# Design review: a minibinder against the ribonuclease P protein component

Target, the ribonuclease P protein component from the Parcubacteria group: MLPSPNRLRNKSDFARVLKNGKSKNSRFLSLRFIGNDCPFSRLGLLVSKKAFKKANQRNRIKRKLREALRANLSLIKPGQDIIFIARGGLEKNTLKETEATTFFLLEEAGLAKNNKQA

Starting binder, 92 residues: QEKELDAFLAFLAKFPEWRSAASAFLKGGGKPVSLTINGKEVEMKSVSFVRDMAIIKLKSDVKVSKGDEIVLKDSKGREHKAKVLMIEKANQ

In silico complex, binder last:
């Protein structure tokens, strides 16, 4: 489960991100994002019936995404509202692959922290 | 249909699970300097380390498959073996 400050919860906040946000896409996952006035980034998930017909499938995808995002949470820049949108095929990814894909999109969007100096 | 492979994700699979790929490089004092995929040297665009993974972006369209063996060489001449975890394309 994501910590409470990092959860995007309100319908209006979701609508703002979906309507006005920028996007980055991969084969099985998309990301929409927009700046917020919070000291934290807030993360939401969108796993639709249109893309995934069975309720148990959607729940498994949601659990896997939440776990992947929790693993990457410390690497995400603050001040952004971010929605991860599952696309068909994501159900076939392992947890490790899902972690990799979520971070790839965050990096492409400029939302990943530079957490190592070599 | 035109496909460009501008980026892929590679997994550095041979670290102990409690160590990150970045930590393995930092302990050795090395920086990534070269990459081979299935024994052939490939030019890297960038490398980012995330826990036990590396995200490697390539400069050219190279055939890469999940499970392919890669070797990432550091600035101290040490070689780090891993296998390709997955392949991503940065498309809009």
């Amino acid at each position: 489960m994501l910590p409470s400050p990092n959860r995007l919860r309100n319908k209006s906040d979701f609508a703002r991100v979906l309507k006005n946000g920028k996007s980055k896409n991969s084969r099985f996952l998309s990301l929409r994002f927009i700046g917020n006035d919070c000291p934290f980034s807030r993360l939401g998930l969108l796993v639709s019936k249109k893309a995934f017909k069975k309720a148990n499938q959607r729940n498994r995808i949601k659990r896997k995404l939440r776990e992947a995002l929790r693993a990457n949470l410390s690497l995400i820049k603050p001040g952004q509202d971010i929605i991860f949108i599952a696309r068909g095929g994501l159900e076939k990814n392992t947890l490790k692959e899902t972690e990799a894909t979520t971070f790839f999109l965050l990096e492409e969007a400029g939302l990943a922290k530079n957490n190592k100096q070599a | 249909q035109e496909k460009e492979l501008d980026a892929f994700l590679a997994f550095l699979a041979k670290f102990p699970e409690w160590r990150s790929a970045a930590s393995a490089f930092l302990k050795g004092g090395g920086k990534p300097v070269s990459l081979t995929i299935n024994g052939k040297e490939v030019e890297m665009k960038s490398v980012s380390f995330v826990r036990d993974m590396a995200i490697i972006k390539l400069k050219s369209d190279v055939k890469v498959s999940k499970g392919d063996e890669i070797v990432l060489k550091d600035s101290k001449g040490r070689e780090h073996k891993a296998k390709v975890l997955m392949i991503e394309k940065a498309n809009q």

The site centred on a target helix with a hydrophobic patch (A100, F103, F104) between charged ends: K96, E97 and E99 on one side, E107 and E108 on the other. The binder packed against it with strand residues V50, M53, I55, L85 and M86. Around them, binder R51, D52, K57 and K66 formed salt bridges, while S48 and E88 made hydrogen bonds.

All structures and effects on binding were computed, and none was measured. Each step was compared with the reference, the best design up to that point. Mutations always refer to the binder.

## 1. K31R+E88R

With K31R+E88R installed, the design was predicted to be a far inferior binder, and the pair was dropped. Binder E88 had hydrogen-bonded to target T101 and rested against target F104, whereas loop residue K31 had no stable contact. The variant could not be placed reliably on the target, so its contacts offered no explanation.

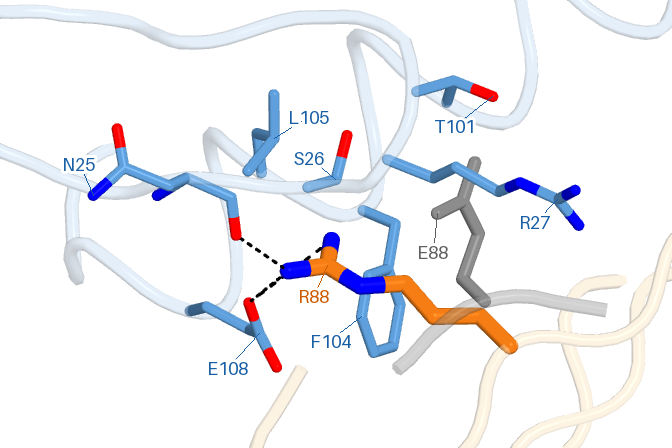
E88R is shown with the old side chain in gray, the new one in orange and target residues, including R27, T101 and F104, in blue. Only one of the repeated predictions is pictured each time, with dashes for its possible hydrogen bonds; a bond that most other predictions lack is treated as absent in the text.

## 2. M86P

M86P sharply reduced predicted binding and was discarded. The methionine had lain against target E97, A100 and T101, and proline kept none of these contacts. Binder E88 also left target T101 and F104 for R27. Proline lacks a backbone NH and fits strands poorly, so it probably distorted this part of the binding face.

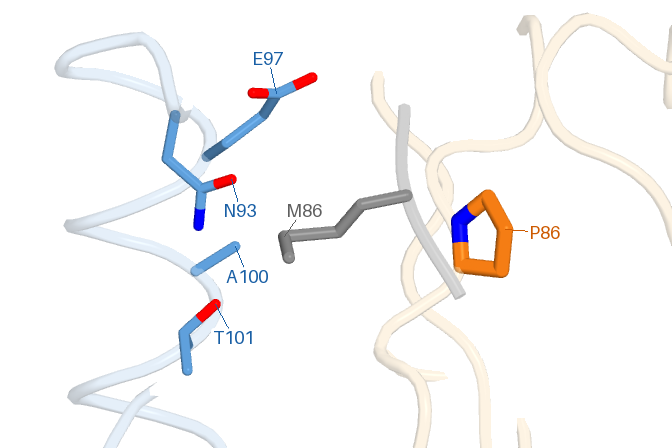
M86P is shown beside target N93, E97, A100 and T101.

## 3. F11I+K14I

In the F11I+K14I variant, modelled recognition of the target improved, and it became the reference. Neither strand position had made a lasting contact, but I14 now packed against target K96. Binder E88 also moved its hydrogen bond from target T101 to the backbone of target R27. Isoleucine plausibly suited the hydrocarbon stem of the target lysine better than another positive charge did, although its effect was not separated from that of F11I.

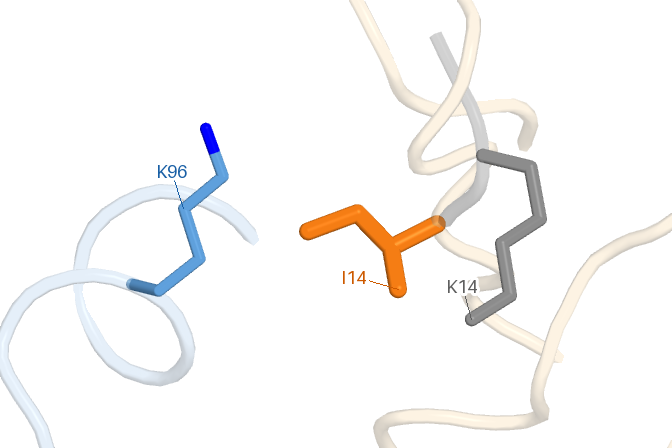
K14I is shown near target K96, with the old binder laid onto the new pose.

## 4. E2D+R51K+L85F

Between the reference and E2D+R51K+L85F, the better predicted binder was the reference, which stayed. Binder R51 had engaged target N72, E99 and the backbone of A71; lysine kept only the backbone hydrogen bond. F85 added packing on target A100, and position 2 made no contact. Losing arginine's ability to hold several partners at once was a likely cost, though it was not tested alone.

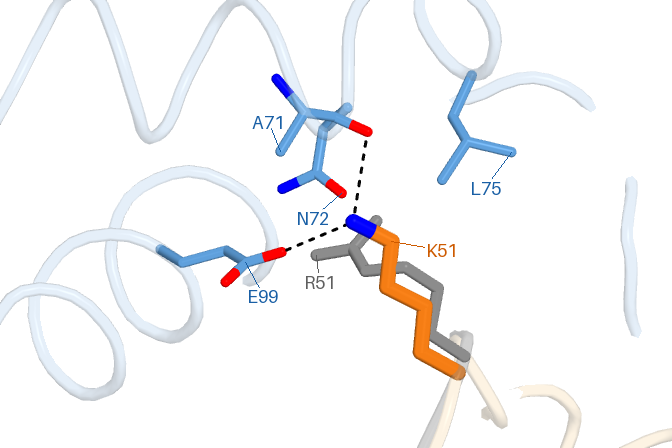
R51K is shown with target A71, N72, L75 and E99.

## 5. L26Y+M86F

L26Y+M86F gave an inferior binder in the prediction and was not kept. Y26, on the binder's helix, gained a hydrogen bond to target Q117. F86 lay on target A100 and T101, whereas methionine in this reference lay on target E97. Binder L12 and A90 both lost target F104, suggesting that the rigid ring may have disturbed neighbouring packing.

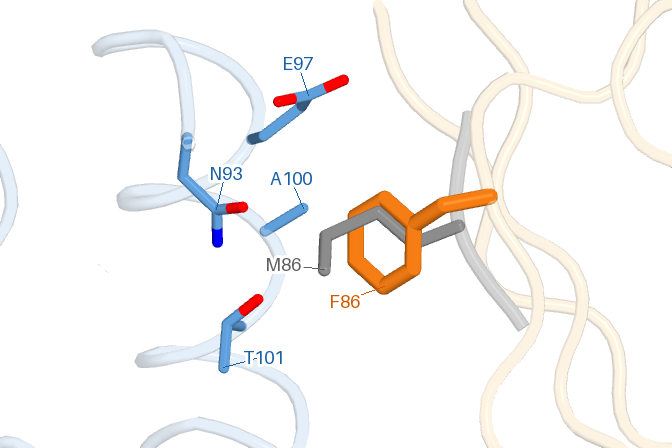
M86F is shown with target N93, E97, A100 and T101.

## 6. S48W+K57L+K66Y

S48W+K57L+K66Y greatly reduced computed binding, leaving the reference in place. Tryptophan traded the serine's hydrogen bond to target E107 for packing against target F103, E107 and K116. L57 and Y66 made no stable contacts, where the lysines had paired with target E108 and E97, respectively. The added bulk apparently could not make up for three lost polar links to acidic residues.

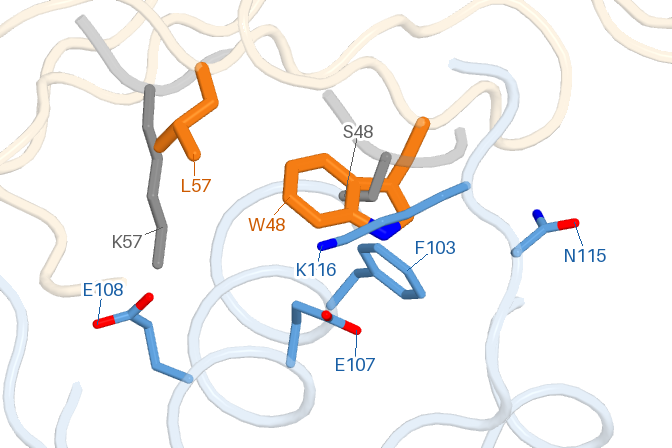
S48W and K57L are shown with target F103, E107, E108, N115 and K116.

## 7. M86H

With M86H, predicted recognition was poorer than in the reference, and methionine was retained. Histidine still touched target E97 and added a hydrogen bond to target T101. However, binder E88 switched from target R27 to T101, and binder L12 and A90 again lost target F104. The new hydrogen bonds seemed to be worth less than the arrangement they displaced.

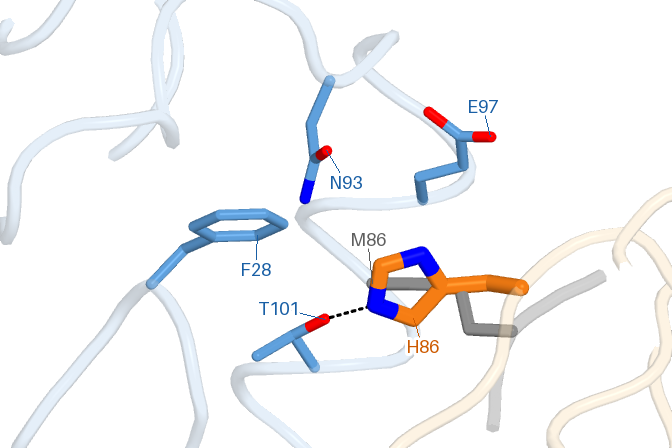
M86H is shown among target F28, N93, E97 and T101.

## 8. P32A+E88Y

Of the reference and P32A+E88Y, neither was predicted to bind better, so the reference stood. Tyrosine preserved packing on target S26 and F104 and hydrogen-bonded to target T101 instead of R27. In a binder loop, A32 replaced proline's packing on target Q117 with a backbone hydrogen bond. Position 88 thus appeared not to require a negative charge, at least in this pairing.

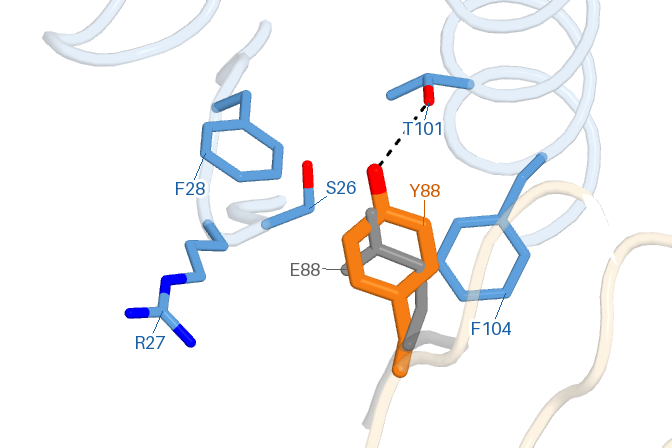
E88Y is shown with target S26, R27, F28, T101 and F104.

## 9. K31H+K57R+E88I

With K31H+K57R+E88I installed, the design was modelled as an equivalent binder and was not adopted. R57 kept the salt bridge to target E108, added one to E107 and touched F104, but approached the like charge of target K116. I88 held target F104 while losing S26 and R27, and H31 made no stable contact. Gains and losses may have cancelled.

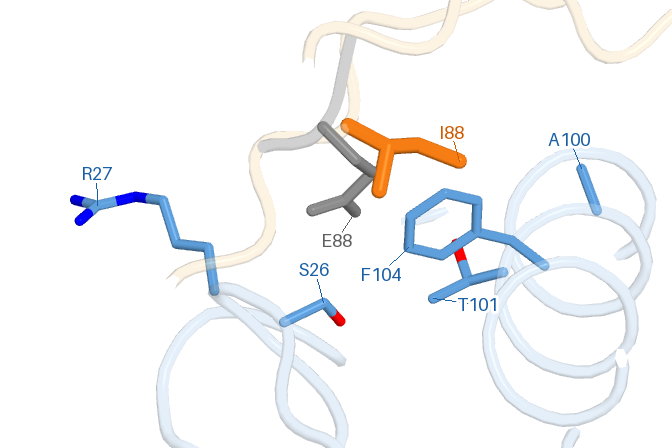
E88I is shown with target S26, R27, A100, T101 and F104.

## 10. F8Y

F8Y improved predicted binding and was carried forward. Phenylalanine on the binder's first strand had no lasting contact, while tyrosine just grazed target E108. Elsewhere, binder M53 gained packing on target E99, and binder M86 on target F28. A hydroxyl may suit the acidic rim, but so faint a contact explained the gain only in part.

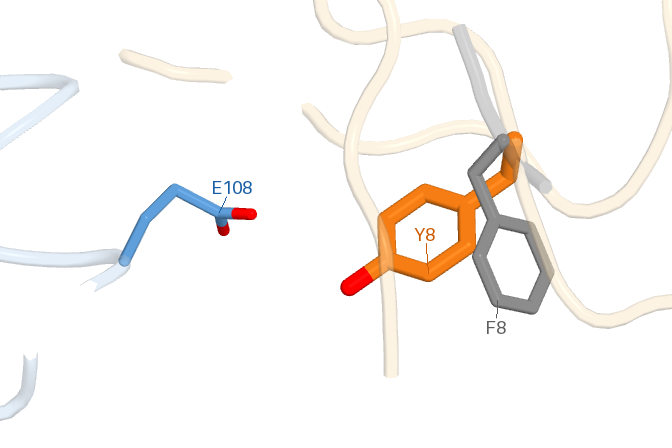
F8Y is shown near target E108.

## 11. D52R

In the D52R variant, computed recognition was poorer, and aspartate stayed. This loop residue had formed a salt bridge with target K96, and arginine put a positive charge beside that lysine instead. Neighbouring binder M53 lost target K96 and E99 while gaining F103. Turning attraction into repulsion was the most likely cause.

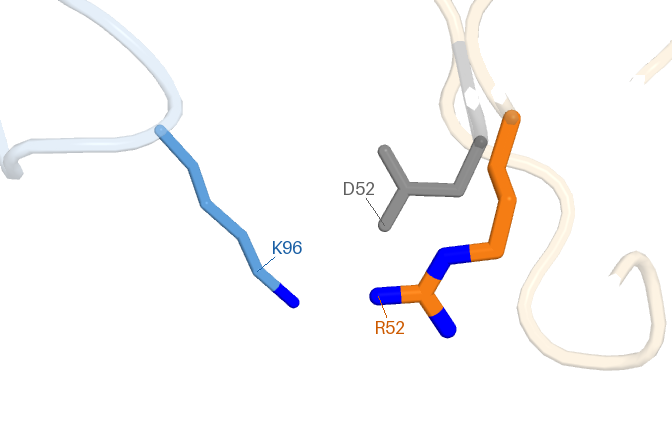
D52R is shown beside target K96.

## 12. S20N

Between S20N and the reference, the prediction favored neither, and the mutation was left out. Serine and asparagine both sat in a binder loop away from the target, consistent with a polar exchange that mattered little to the interface.

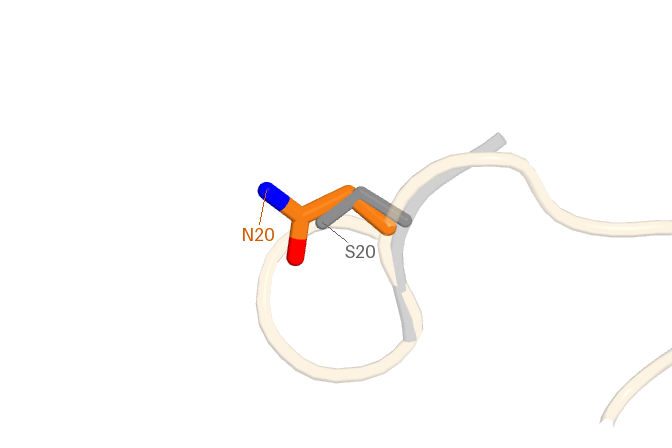
S20N is shown with no target residue close enough to be drawn.

## 13. G28N+V47N+A82G

G28N+V47N+A82G produced a superior predicted binder, which became the reference. N47 made the same backbone-to-backbone hydrogen bond with target Q117 that valine had made. Helix position 28 and strand position 82 had no stable target contact before or after. The contacts did not explain the gain, and no single mutation could be credited.

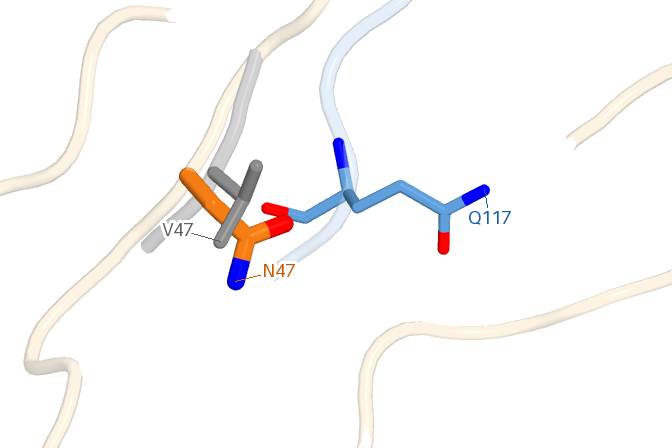
V47N is shown next to target Q117.

## 14. V50T+L85F+M86I

V50T+L85F+M86I lowered modelled binding severely and was rejected. Binder V50 had touched target L75 and F103, but the more polar threonine kept only F103. F85 again reached target A100. I86 gave up methionine's packing on target F28 and only brushed E97, A100 and T101. Looser packing at positions 50 and 86 may both have contributed.

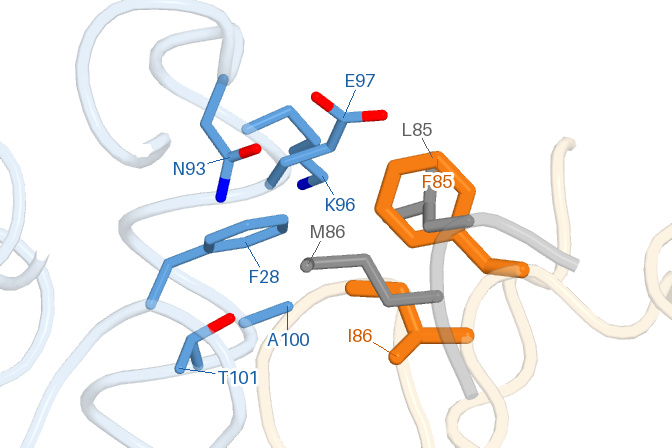
L85F and M86I are shown with target residues including F28, K96, E97 and A100.

## 15. E88Q

With E88Q, recognition of the target was predicted to be poorer, so glutamate remained. Glutamine kept the hydrogen bond to the target R27 backbone and the packing on target F104, but lost target S26. That loss may have mattered, since charge alone would not explain why neutral residues were tolerated, alongside other mutations, in steps 8 and 9. The latter also lost this contact, so the reason remained uncertain.

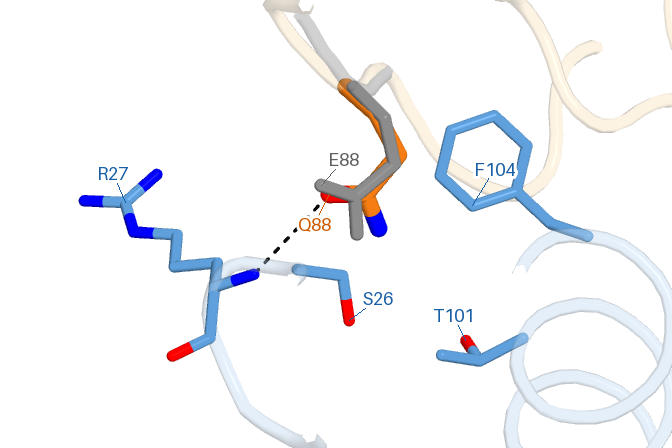
E88Q is shown with target S26, R27, T101 and F104.

## 16. K31Y+F49L+I55M

Of K31Y+F49L+I55M and the reference, neither was the better computed binder, and the reference was kept. M55 covered target F103, F104 and E107 as isoleucine had, suggesting room for another hydrophobic side chain. L49 lost phenylalanine's packing on target Q117 and only skimmed N115, while Y31 made no contact. Binder Y8 gained a hydrogen bond to target E108.

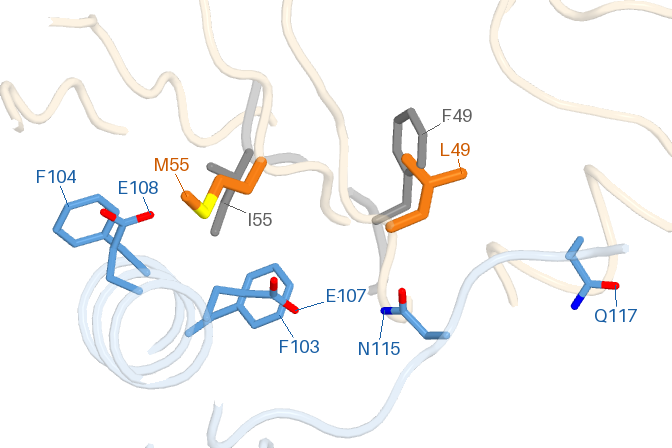
I55M and F49L are shown with target residues including F103, F104, E107 and Q117.

## 17. L12T+K57V+E88T

With L12T+K57V+E88T installed, the design was expected to be a far inferior binder and was set aside. T12 kept target A100 but lost F104, V57 lost the salt bridge to target E108, and T88 kept target F104 but lost S26 and R27. The shorter side chains, on three separate strands, probably could not reach their former partners.

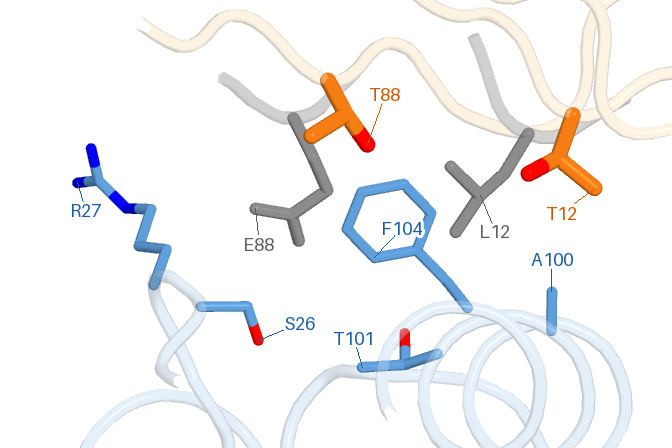
E88T and L12T are shown with target S26, R27, A100, T101 and F104.

## 18. L12F+K57G+K89R

L12F+K57G+K89R greatly reduced predicted binding and was not kept. F12 touched target A100 and F104 as leucine had, and R89 lost only a glancing contact with target F104. G57 gave up the salt bridge to target E108, and nearby binder I55 came off target F104. Glycine may have loosened the strand as well as removing a charge, though its share was not isolated.

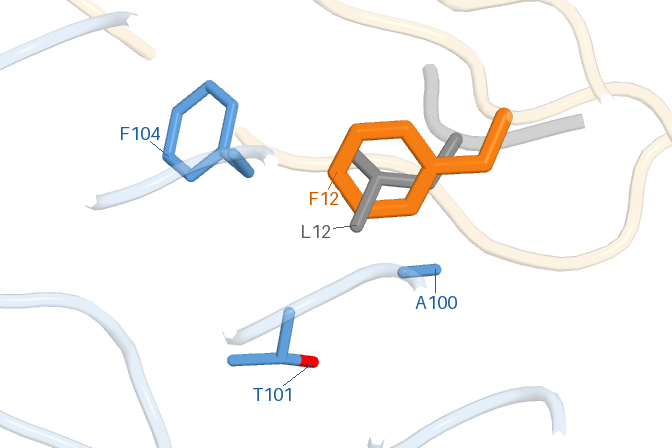
L12F is shown with target A100, T101 and F104.

## The resulting design

The best design came from step 13: QEKELDAYLAILAIFPEWRSAASAFLKNGGKPVSLTINGKEVEMKSNSFVRDMAIIKLKSDVKVSKGDEIVLKDSKGREHKGKVLMIEKANQ

It carried F8Y+F11I+K14I+G28N+V47N+A82G and was predicted to bind far better than the starting binder, with a confidently modelled interface.

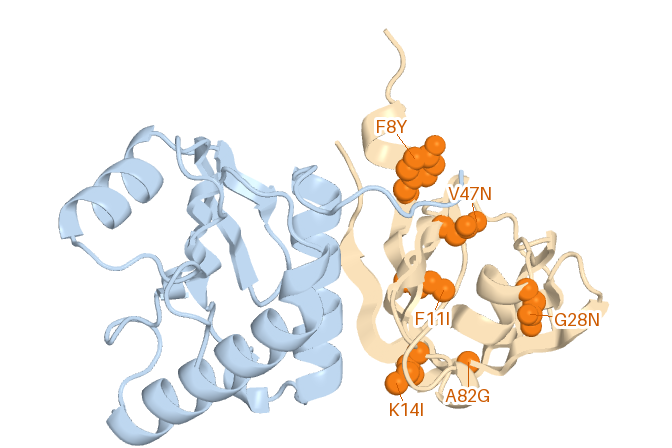
The whole final complex is shown with the target in pale blue, the binder in pale orange and the side chains that differ from the start as orange spheres.

## What this target wants from a binder

The predictions favored a hydrophobic strand face, with binder A10, L12, V50, M53 and I55 covering target L75, A100, F103 and F104, and binder I14 and L85 against target K96. Position 55 accepted methionine in one combination. At position 86, flexible methionine was preferred: proline and histidine each lowered predicted binding, as did combinations containing phenylalanine or isoleucine.

Around that core, the predictions favored complementary polar groups: binder R51 with target A71, N72 and E99, D52 with target K96, K66 with target E97, S48 with target E107, and a positive residue at 57 with target E108. Binder E88 linked target F104 to the target's S26 and R27 loop, while position 47 held target Q117 through its backbone.

The changes to avoid were a positive charge at binder position 52, proline in the contacting strand, and shorter or more polar residues over the hydrophobic patch. Every variant without a positive charge at 57 was predicted to bind far worse, although each carried other mutations. The predicted gains all came from mutations at the edge of the interface or outside it, with the original core and charge-pairing residues left in place.